Biochemist: The target is ribosome-binding factor A from Similichlamydia.

Target sequence: MRRRKARLDSLLREVIGEVIRDRVADPRVSSFLTITEVDVSPDLRRARVGVSILGSQEEREVTLRTLQNMSKFVGTEAARLVTLRYFPSLQFFSDRRIEEAARLEELLRQANYTG

Starting minibinder, our initial reference: MSELDKEIVKLAKKYVDFLEDLIEQIEKSGKKSDKVEEFMKKLISLRNKYKKIIKKIEEKAKEQ

Modelled complex:
């Protein structure tokens, strides 16, 4: 079970990344994003998709919102690439590493490592 | 090593790992343009910055 889930997670990560890179033309979606993980639910009906975006907080928020708004389109295109009859619903979330980078810069300022 | 220093090292190491993964992905993509090159320089600069800070903190901890 865990090996099949890991293979499915990895496959979807690759395919979703390809769709976003190759088939999403919306200028609000940052060119500098990476799909960092996919976690398919046990019932295979939903998938959480971690996205890491290099940019300002506003750019990250706009990109994430835009991807979520087109999640059905992304899922439909991904389903065609993997020939699945039913593709899980995609929920995009911001990778914690982006949030931790902002916190890291704050901690560096507090500790005077910014010089 | 202070609690603040410990948190800095922990987060910096995670961010360095993320930056190295992204650098590798861009290198594998084969994409080449002035925009991609400029972006790559920024990633490398950030990675080097955080590696230097990690090293400085860890060396300071060894002296104590």

All structures and outcomes here are model-based predictions, untested by experiment.

Is the binder's I57Y mutant going to bind the target worse?

Structural biologist: Yes, it is predicted to be worse. I57, in helix 2, rests against target Y113. Tyrosine may be too bulky there, but the mutant has no reliable pose to check.

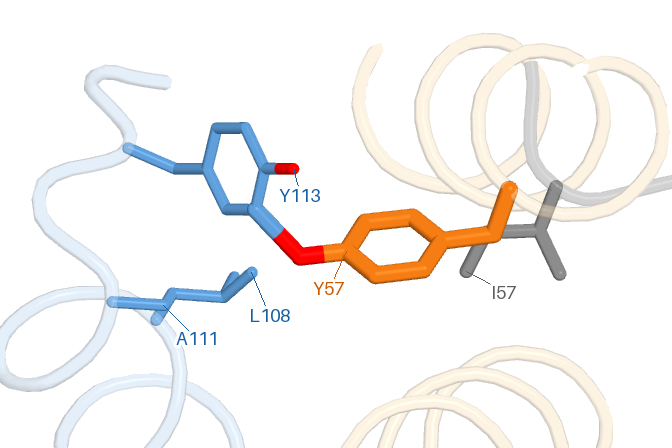
I57Y near target L108, A111 and Y113, with the old side chain gray, the new one orange and target residues blue. Throughout, dashed lines are the polar contacts of just the one model drawn; the discussion ignores those that don't recur across predictions.

Biochemist: Is the L4R/I8E mutant a stronger binder than the reference?

Structural biologist: No, it is predicted to be weaker. In helix 1, L4 touches target L107, Q110 and A111, while I8 meets L107, L108 and Y113. Charges probably suit this largely hydrophobic patch poorly, and the docking becomes uncertain.

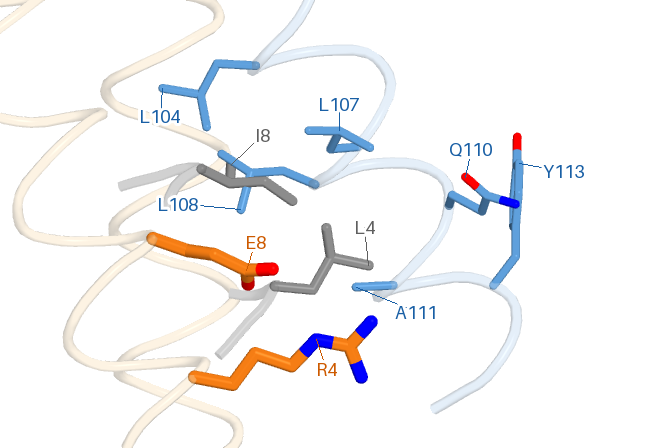
L4R and I8E near target L107, L108, Q110 and Y113.

Biochemist: Is it correct to say that E7D/I8R/L11W outperforms the reference?

Structural biologist: Incorrect; it underperforms in the predictions, without a dependable pose. These helix 1 substitutions put at risk E7's salt bridge to target R103, I8's hydrophobic contacts and L11's fit against target R103 and L104. Their effects can't be separated.

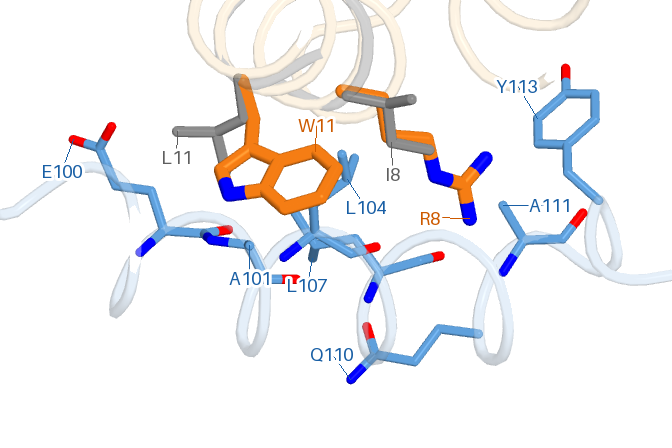
I8R and L11W, laid onto the reference pose, near target L104, L107 and Y113.

Biochemist: Would K35G bind more weakly than the reference, or more strongly?

Structural biologist: Probably neither; the predictions are roughly equal. K35, in helix 2, leans on target F32. Glycine gives up that contact, which suggests it contributes little.

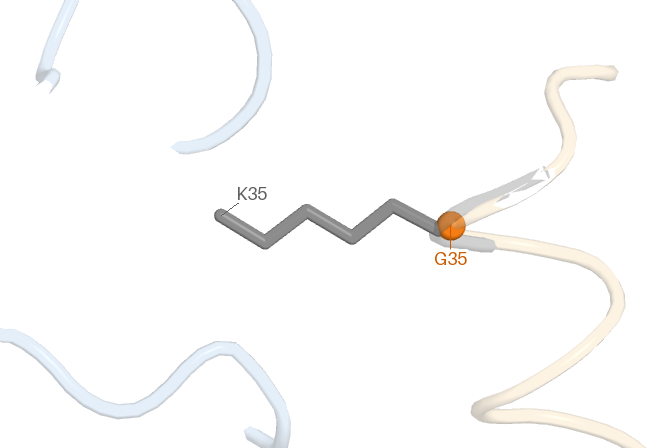
K35G, with the old binder laid onto the new pose and no target residue close enough to draw.

Biochemist: Does K60R undermine what the reference does well?

Structural biologist: No, it is predicted to keep pace. K60, in helix 2, only grazes target Y113, whereas arginine lies against it and forms a hydrogen bond. Binder Q25 and K31 also pick up target R13 and R21, respectively. The added contacts bring no clear gain, so the reference stays.

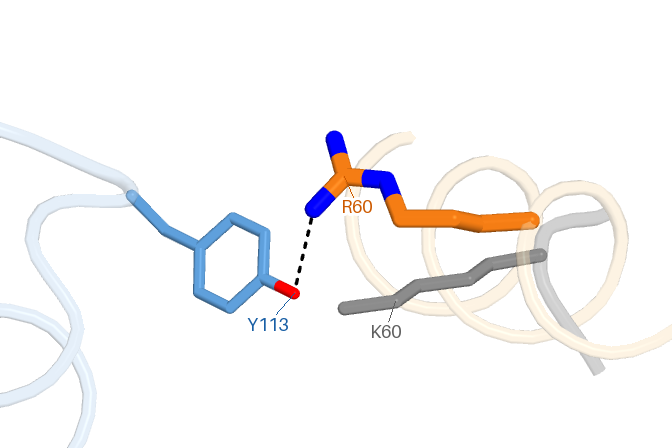
K60R beside target Y113.

Biochemist: Tell me if A12E/F18L/I57F compromises binding.

Structural biologist: Yes, predicted binding is compromised. Binder A12 touches target L104, F18 meets R97 and I98, and I57 meets Y113. A charge beside leucine, a lost ring or added bulk could each hurt; the pose is too uncertain to tell.

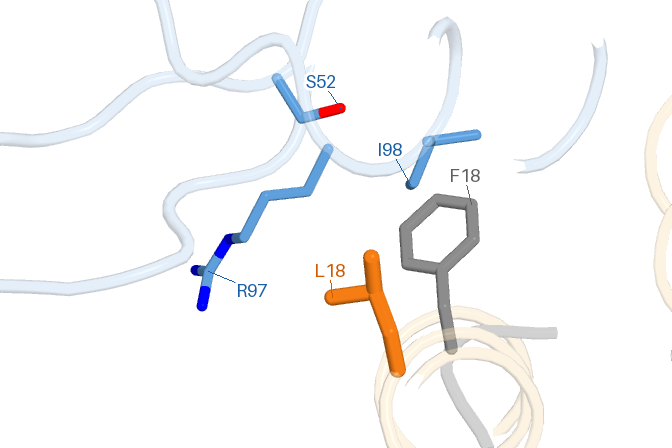
F18L near target S52, R97 and I98.

Biochemist: Is L4A/E7W going to bind worse?

Structural biologist: Yes, the model rates it worse and cannot place it confidently. Alanine shortens the binder's reach toward target L107, Q110 and A111, and tryptophan cannot keep E7's salt bridge to target R103. Either might matter.

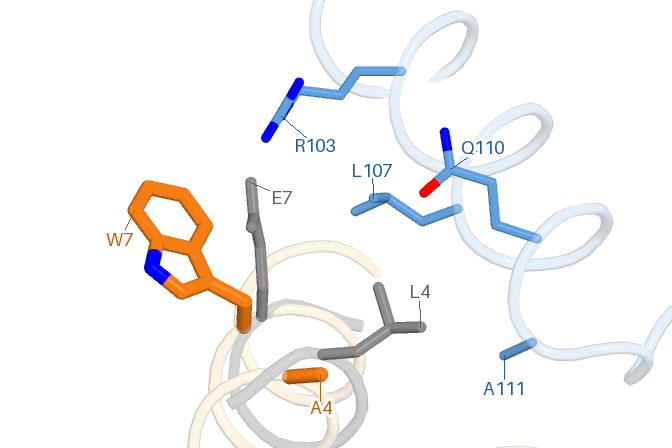
L4A and E7W, laid onto the reference pose, near target R103, L107 and Q110.

Biochemist: Is I8F/L11V/D21Q a stronger binder?

Structural biologist: No, weaker by prediction, with no trustworthy pose. Binder D21, in helix 1, has no stable contact to lose. I suspect the reshaping at positions 8 and 11, which face target L107 and L104, respectively.

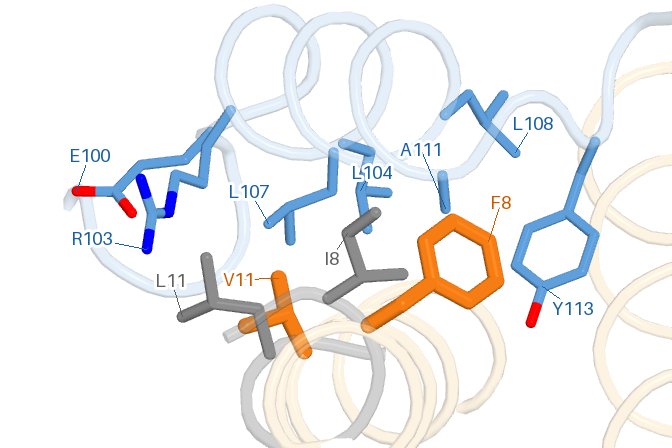
I8F and L11V near target L104, L107, L108 and Y113.

Biochemist: Is it correct that L11Y/D21S outperforms the reference?

Structural biologist: Incorrect; predicted performance is on par. Tyrosine trades L11's contact with target L104 for L107, stays against R103 and hydrogen-bonds to it, perhaps an even exchange. Binder position 21 remains unengaged, and K35 leaves target F32.

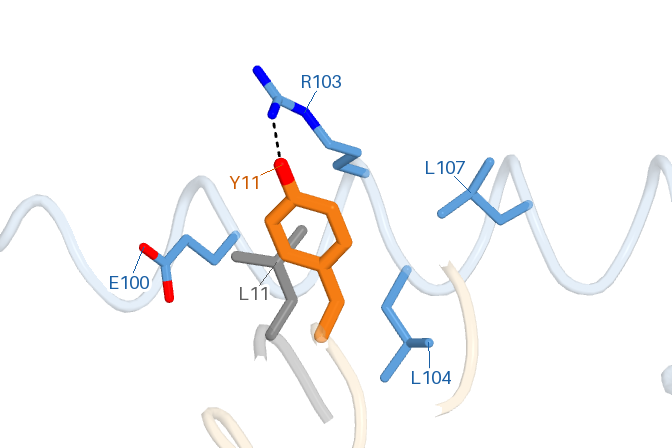
L11Y near target R103, L104 and L107.

Biochemist: Would I8G bind more weakly, or more strongly?

Structural biologist: More weakly, the model suggests, and it finds no convincing pose. Glycine removes the side chain that meets target L107, L108 and Y113, and may also loosen the helix. As a lone substitution, it shows that I8 matters to the prediction.

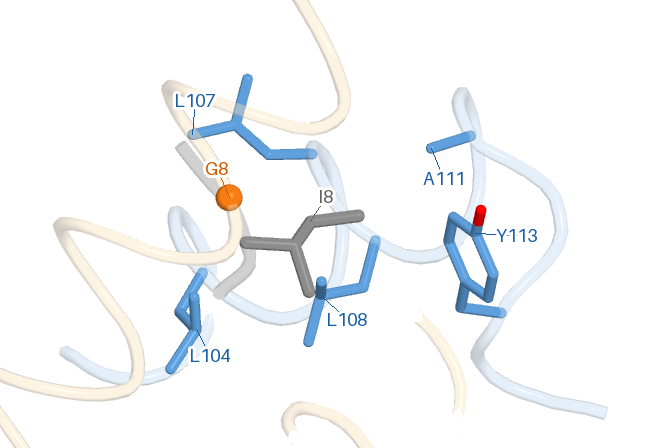
I8G near target L107, L108 and Y113.

Biochemist: Does A12E/Y15H undermine the reference?

Structural biologist: Yes, predicted binding suffers and the placement becomes doubtful. Both helix 1 residues touch target L104, and Y15 also covers A101. Glutamate and histidine may make a poorer partner for that nonpolar surface, though neither appears alone.

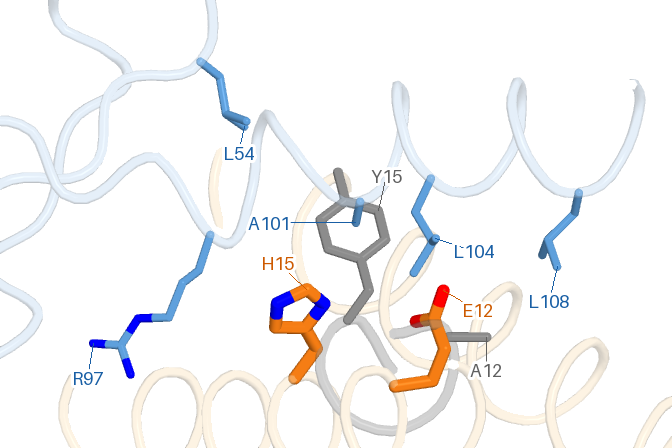
A12E and Y15H near target A101, L104 and L108.

Biochemist: Tell me if I8T/K49Q/K56N compromises binding.

Structural biologist: Yes, it is predicted to, leaving no credible pose. Threonine makes position 8 smaller and more polar. In helix 2, glutamine cannot keep K49's salt bridge to target E105, and asparagine offers target Y113 less surface than K56 does. Any could contribute.

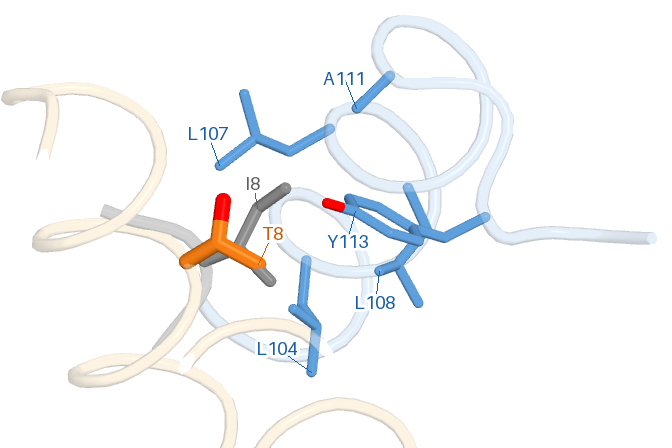
I8T, laid onto the reference pose, near target L107, L108 and Y113.

Biochemist: Is L4Q/L43V going to bind worse?

Structural biologist: No, about equally in the predictions. Glutamine exchanges L4's packing for a hydrogen bond to target Q110, so leucine seems dispensable. Position 43, in helix 2, makes no lasting contact either way, while binder D21 gains a salt bridge to target R13. The reference stays.

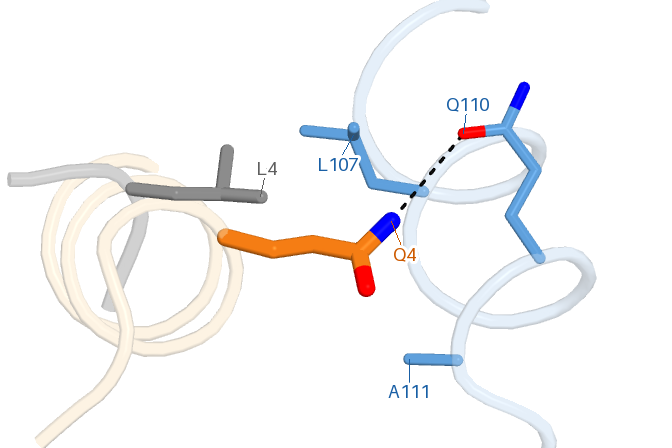
L4Q near target L107, Q110 and A111.

Biochemist: Is L4W/L11W/I53L a stronger binder?

Structural biologist: No, it is computed to be weaker, with an unreliable pose. Two tryptophans may crowd the target helix around L104 and L107, while leucine reshapes helix 2 where I53 meets target L108. No single cause stands out.

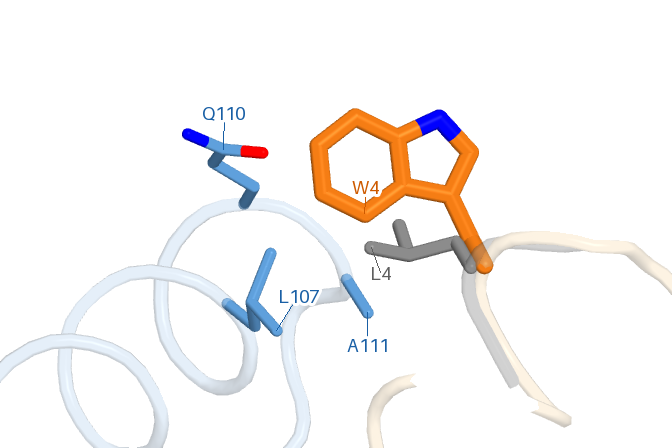
L4W, laid onto the reference pose, near target L107, Q110 and A111.

Biochemist: Is it correct that Y15K/Q25F outperforms the reference?

Structural biologist: Correct; it is predicted to, and becomes the new reference. Q25, in helix 1, only brushes target R13 and T34, whereas phenylalanine settles against R13, E14 and I35. Lysine swaps Y15's contacts with target A101 and L104 for backbone hydrogen bonds to R97 and E100.

Binder F18 and L22 also reach target T36, and D21 pairs with target R13, although binder Y50 loses packing against target E105 and L108. The broader interface plausibly helps, but this mutant cannot apportion credit.

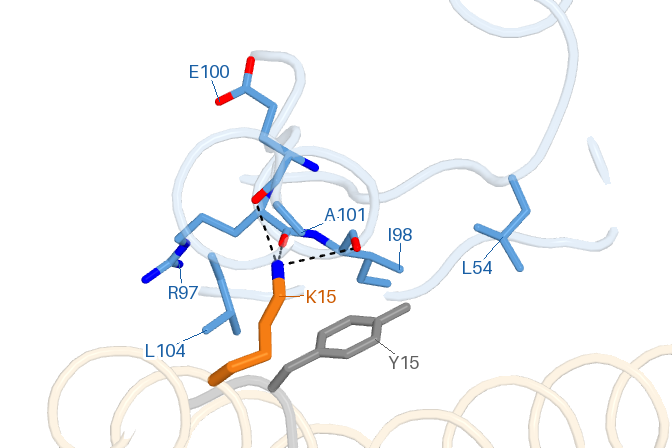
Y15K near target R97, E100, A101 and L104.

Biochemist: Would K14E/K31D/E63R bind more weakly, or more strongly?

Structural biologist: Probably neither; the predictions roughly match, so none is kept. In the binder's loop, K31 touches target R21 and forms a salt bridge with target D22. Aspartate pairs with R21 instead, trading one bridge for another. Positions 14 and 63 stay unengaged, and binder A12 leaves target L104.

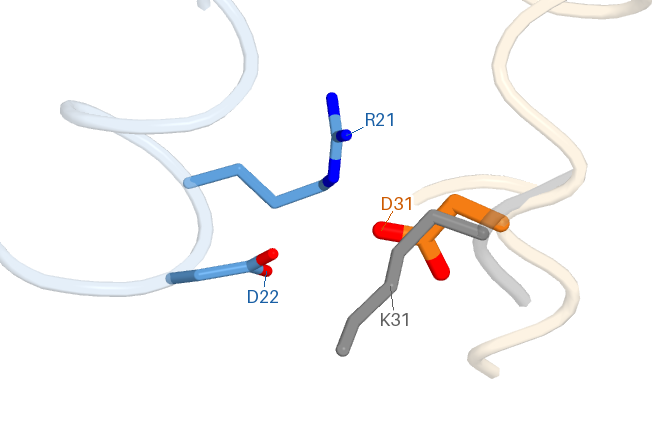
K31D beside target R21 and D22.

Biochemist: Does L4D/F25V undermine the reference?

Structural biologist: Yes, severely, according to the model, which finds no secure pose. Valine probably cannot span target R13, E14 and I35 as F25 does, and aspartate brings a charge near target L107. Both ends of the interface change, so the blame may be shared.

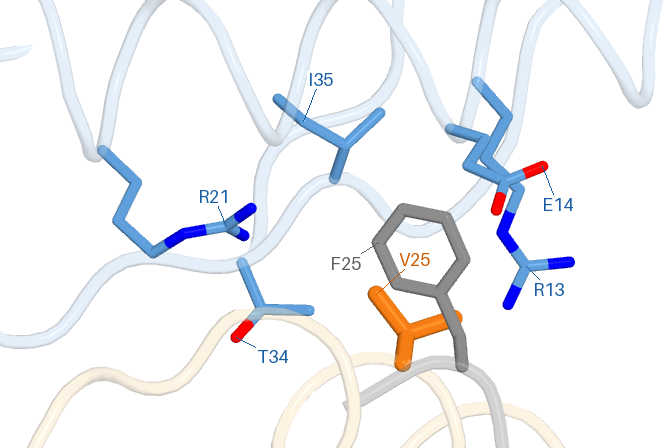
F25V near target R13, E14 and I35.

Biochemist: Tell me if K31D/Y50L/K56F compromises binding.

Structural biologist: It doesn't; predicted binding is much stronger, making this the reference. In helix 2, phenylalanine extends K56's contact with target Y113 to T114 and G115. Leucine keeps Y50's contact with target L104 and replaces its hydrogen bond to E105 with packing. D31 touches target R21, without a salt bridge.

Binder K15 now meets target A101 and forms a salt bridge with E100, while binder L4 loses its contacts. Since K31D appears in an earlier neutral mutant, I suspect the two hydrophobic substitutions, though neither is isolated.

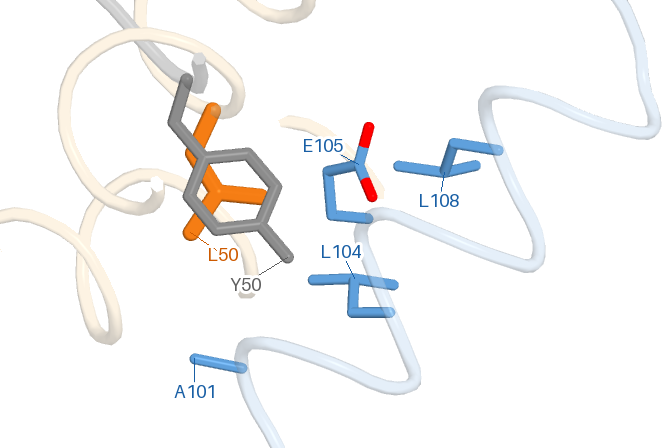
Y50L near target L104, E105 and L108.

Biochemist: Is K15Y going to bind worse?

Structural biologist: No, it is predicted to bind better, and it is kept. The restored tyrosine retains lysine's contacts with target E100 and A101, adds R97 and L104, and replaces the E100 salt bridge with a hydrogen bond. The ring's wider coverage apparently outweighs the charge pairing. This also suggests that Q25F drove the earlier Y15K/Q25F gain, although the background differs.

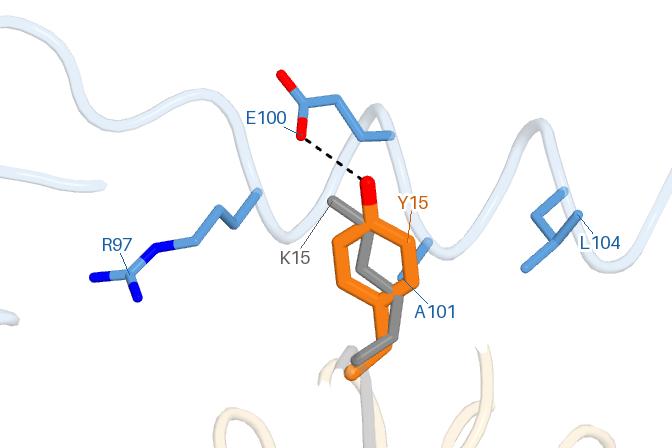
K15Y near target R97, E100, A101 and L104.

Biochemist: Which design is best overall?

Structural biologist: That one, carrying Q25F, K31D, Y50L and K56F relative to the start. It is predicted to bind far better than the starting design, with a confidently modelled interface.

Final sequence: MSELDKEIVKLAKKYVDFLEDLIEFIEKSGDKSDKVEEFMKKLISLRNKLKKIIKFIEEKAKEQ

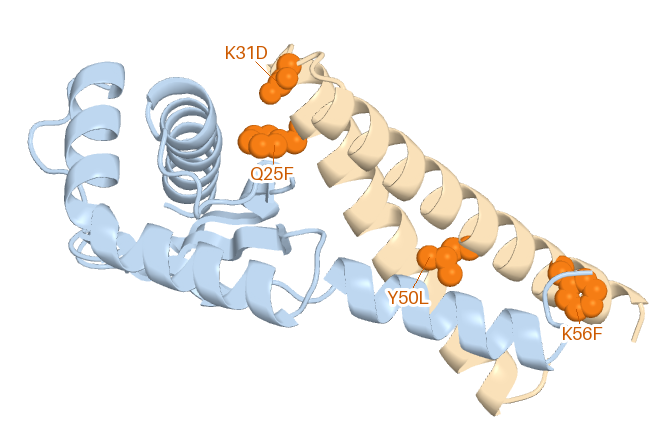
The final complex, with the target pale blue, the binder pale orange and side chains that differ from the start as orange spheres.

Biochemist: What does this target want from a binder?

Structural biologist: The predictions favor broad hydrophobic coverage of the target helix from R97 to L108 and the surfaces flanking it. In binder helix 1, that means isoleucine at 8 against target L108 and Y113, tyrosine at 15 across R97, E100, A101 and L104, and phenylalanine at 25 against R13, E14 and I35. Binder F18, L22 and F39 gather around target I98.

In helix 2, they favor leucine at 50 against target E105 together with phenylalanine at 56 along Y113 to G115, supported by binder I53 and I57. Polar links accompany this packing: binder D5 to target Y113, and binder D21 to target R13.

They disfavor glycine at 8 and tyrosine at 57. Every other replacement of I8 also fares worse, as do A12E, L11W and F25V, though only in combinations. Simply adding a hydrogen bond or salt bridge brings no dependable predicted gain.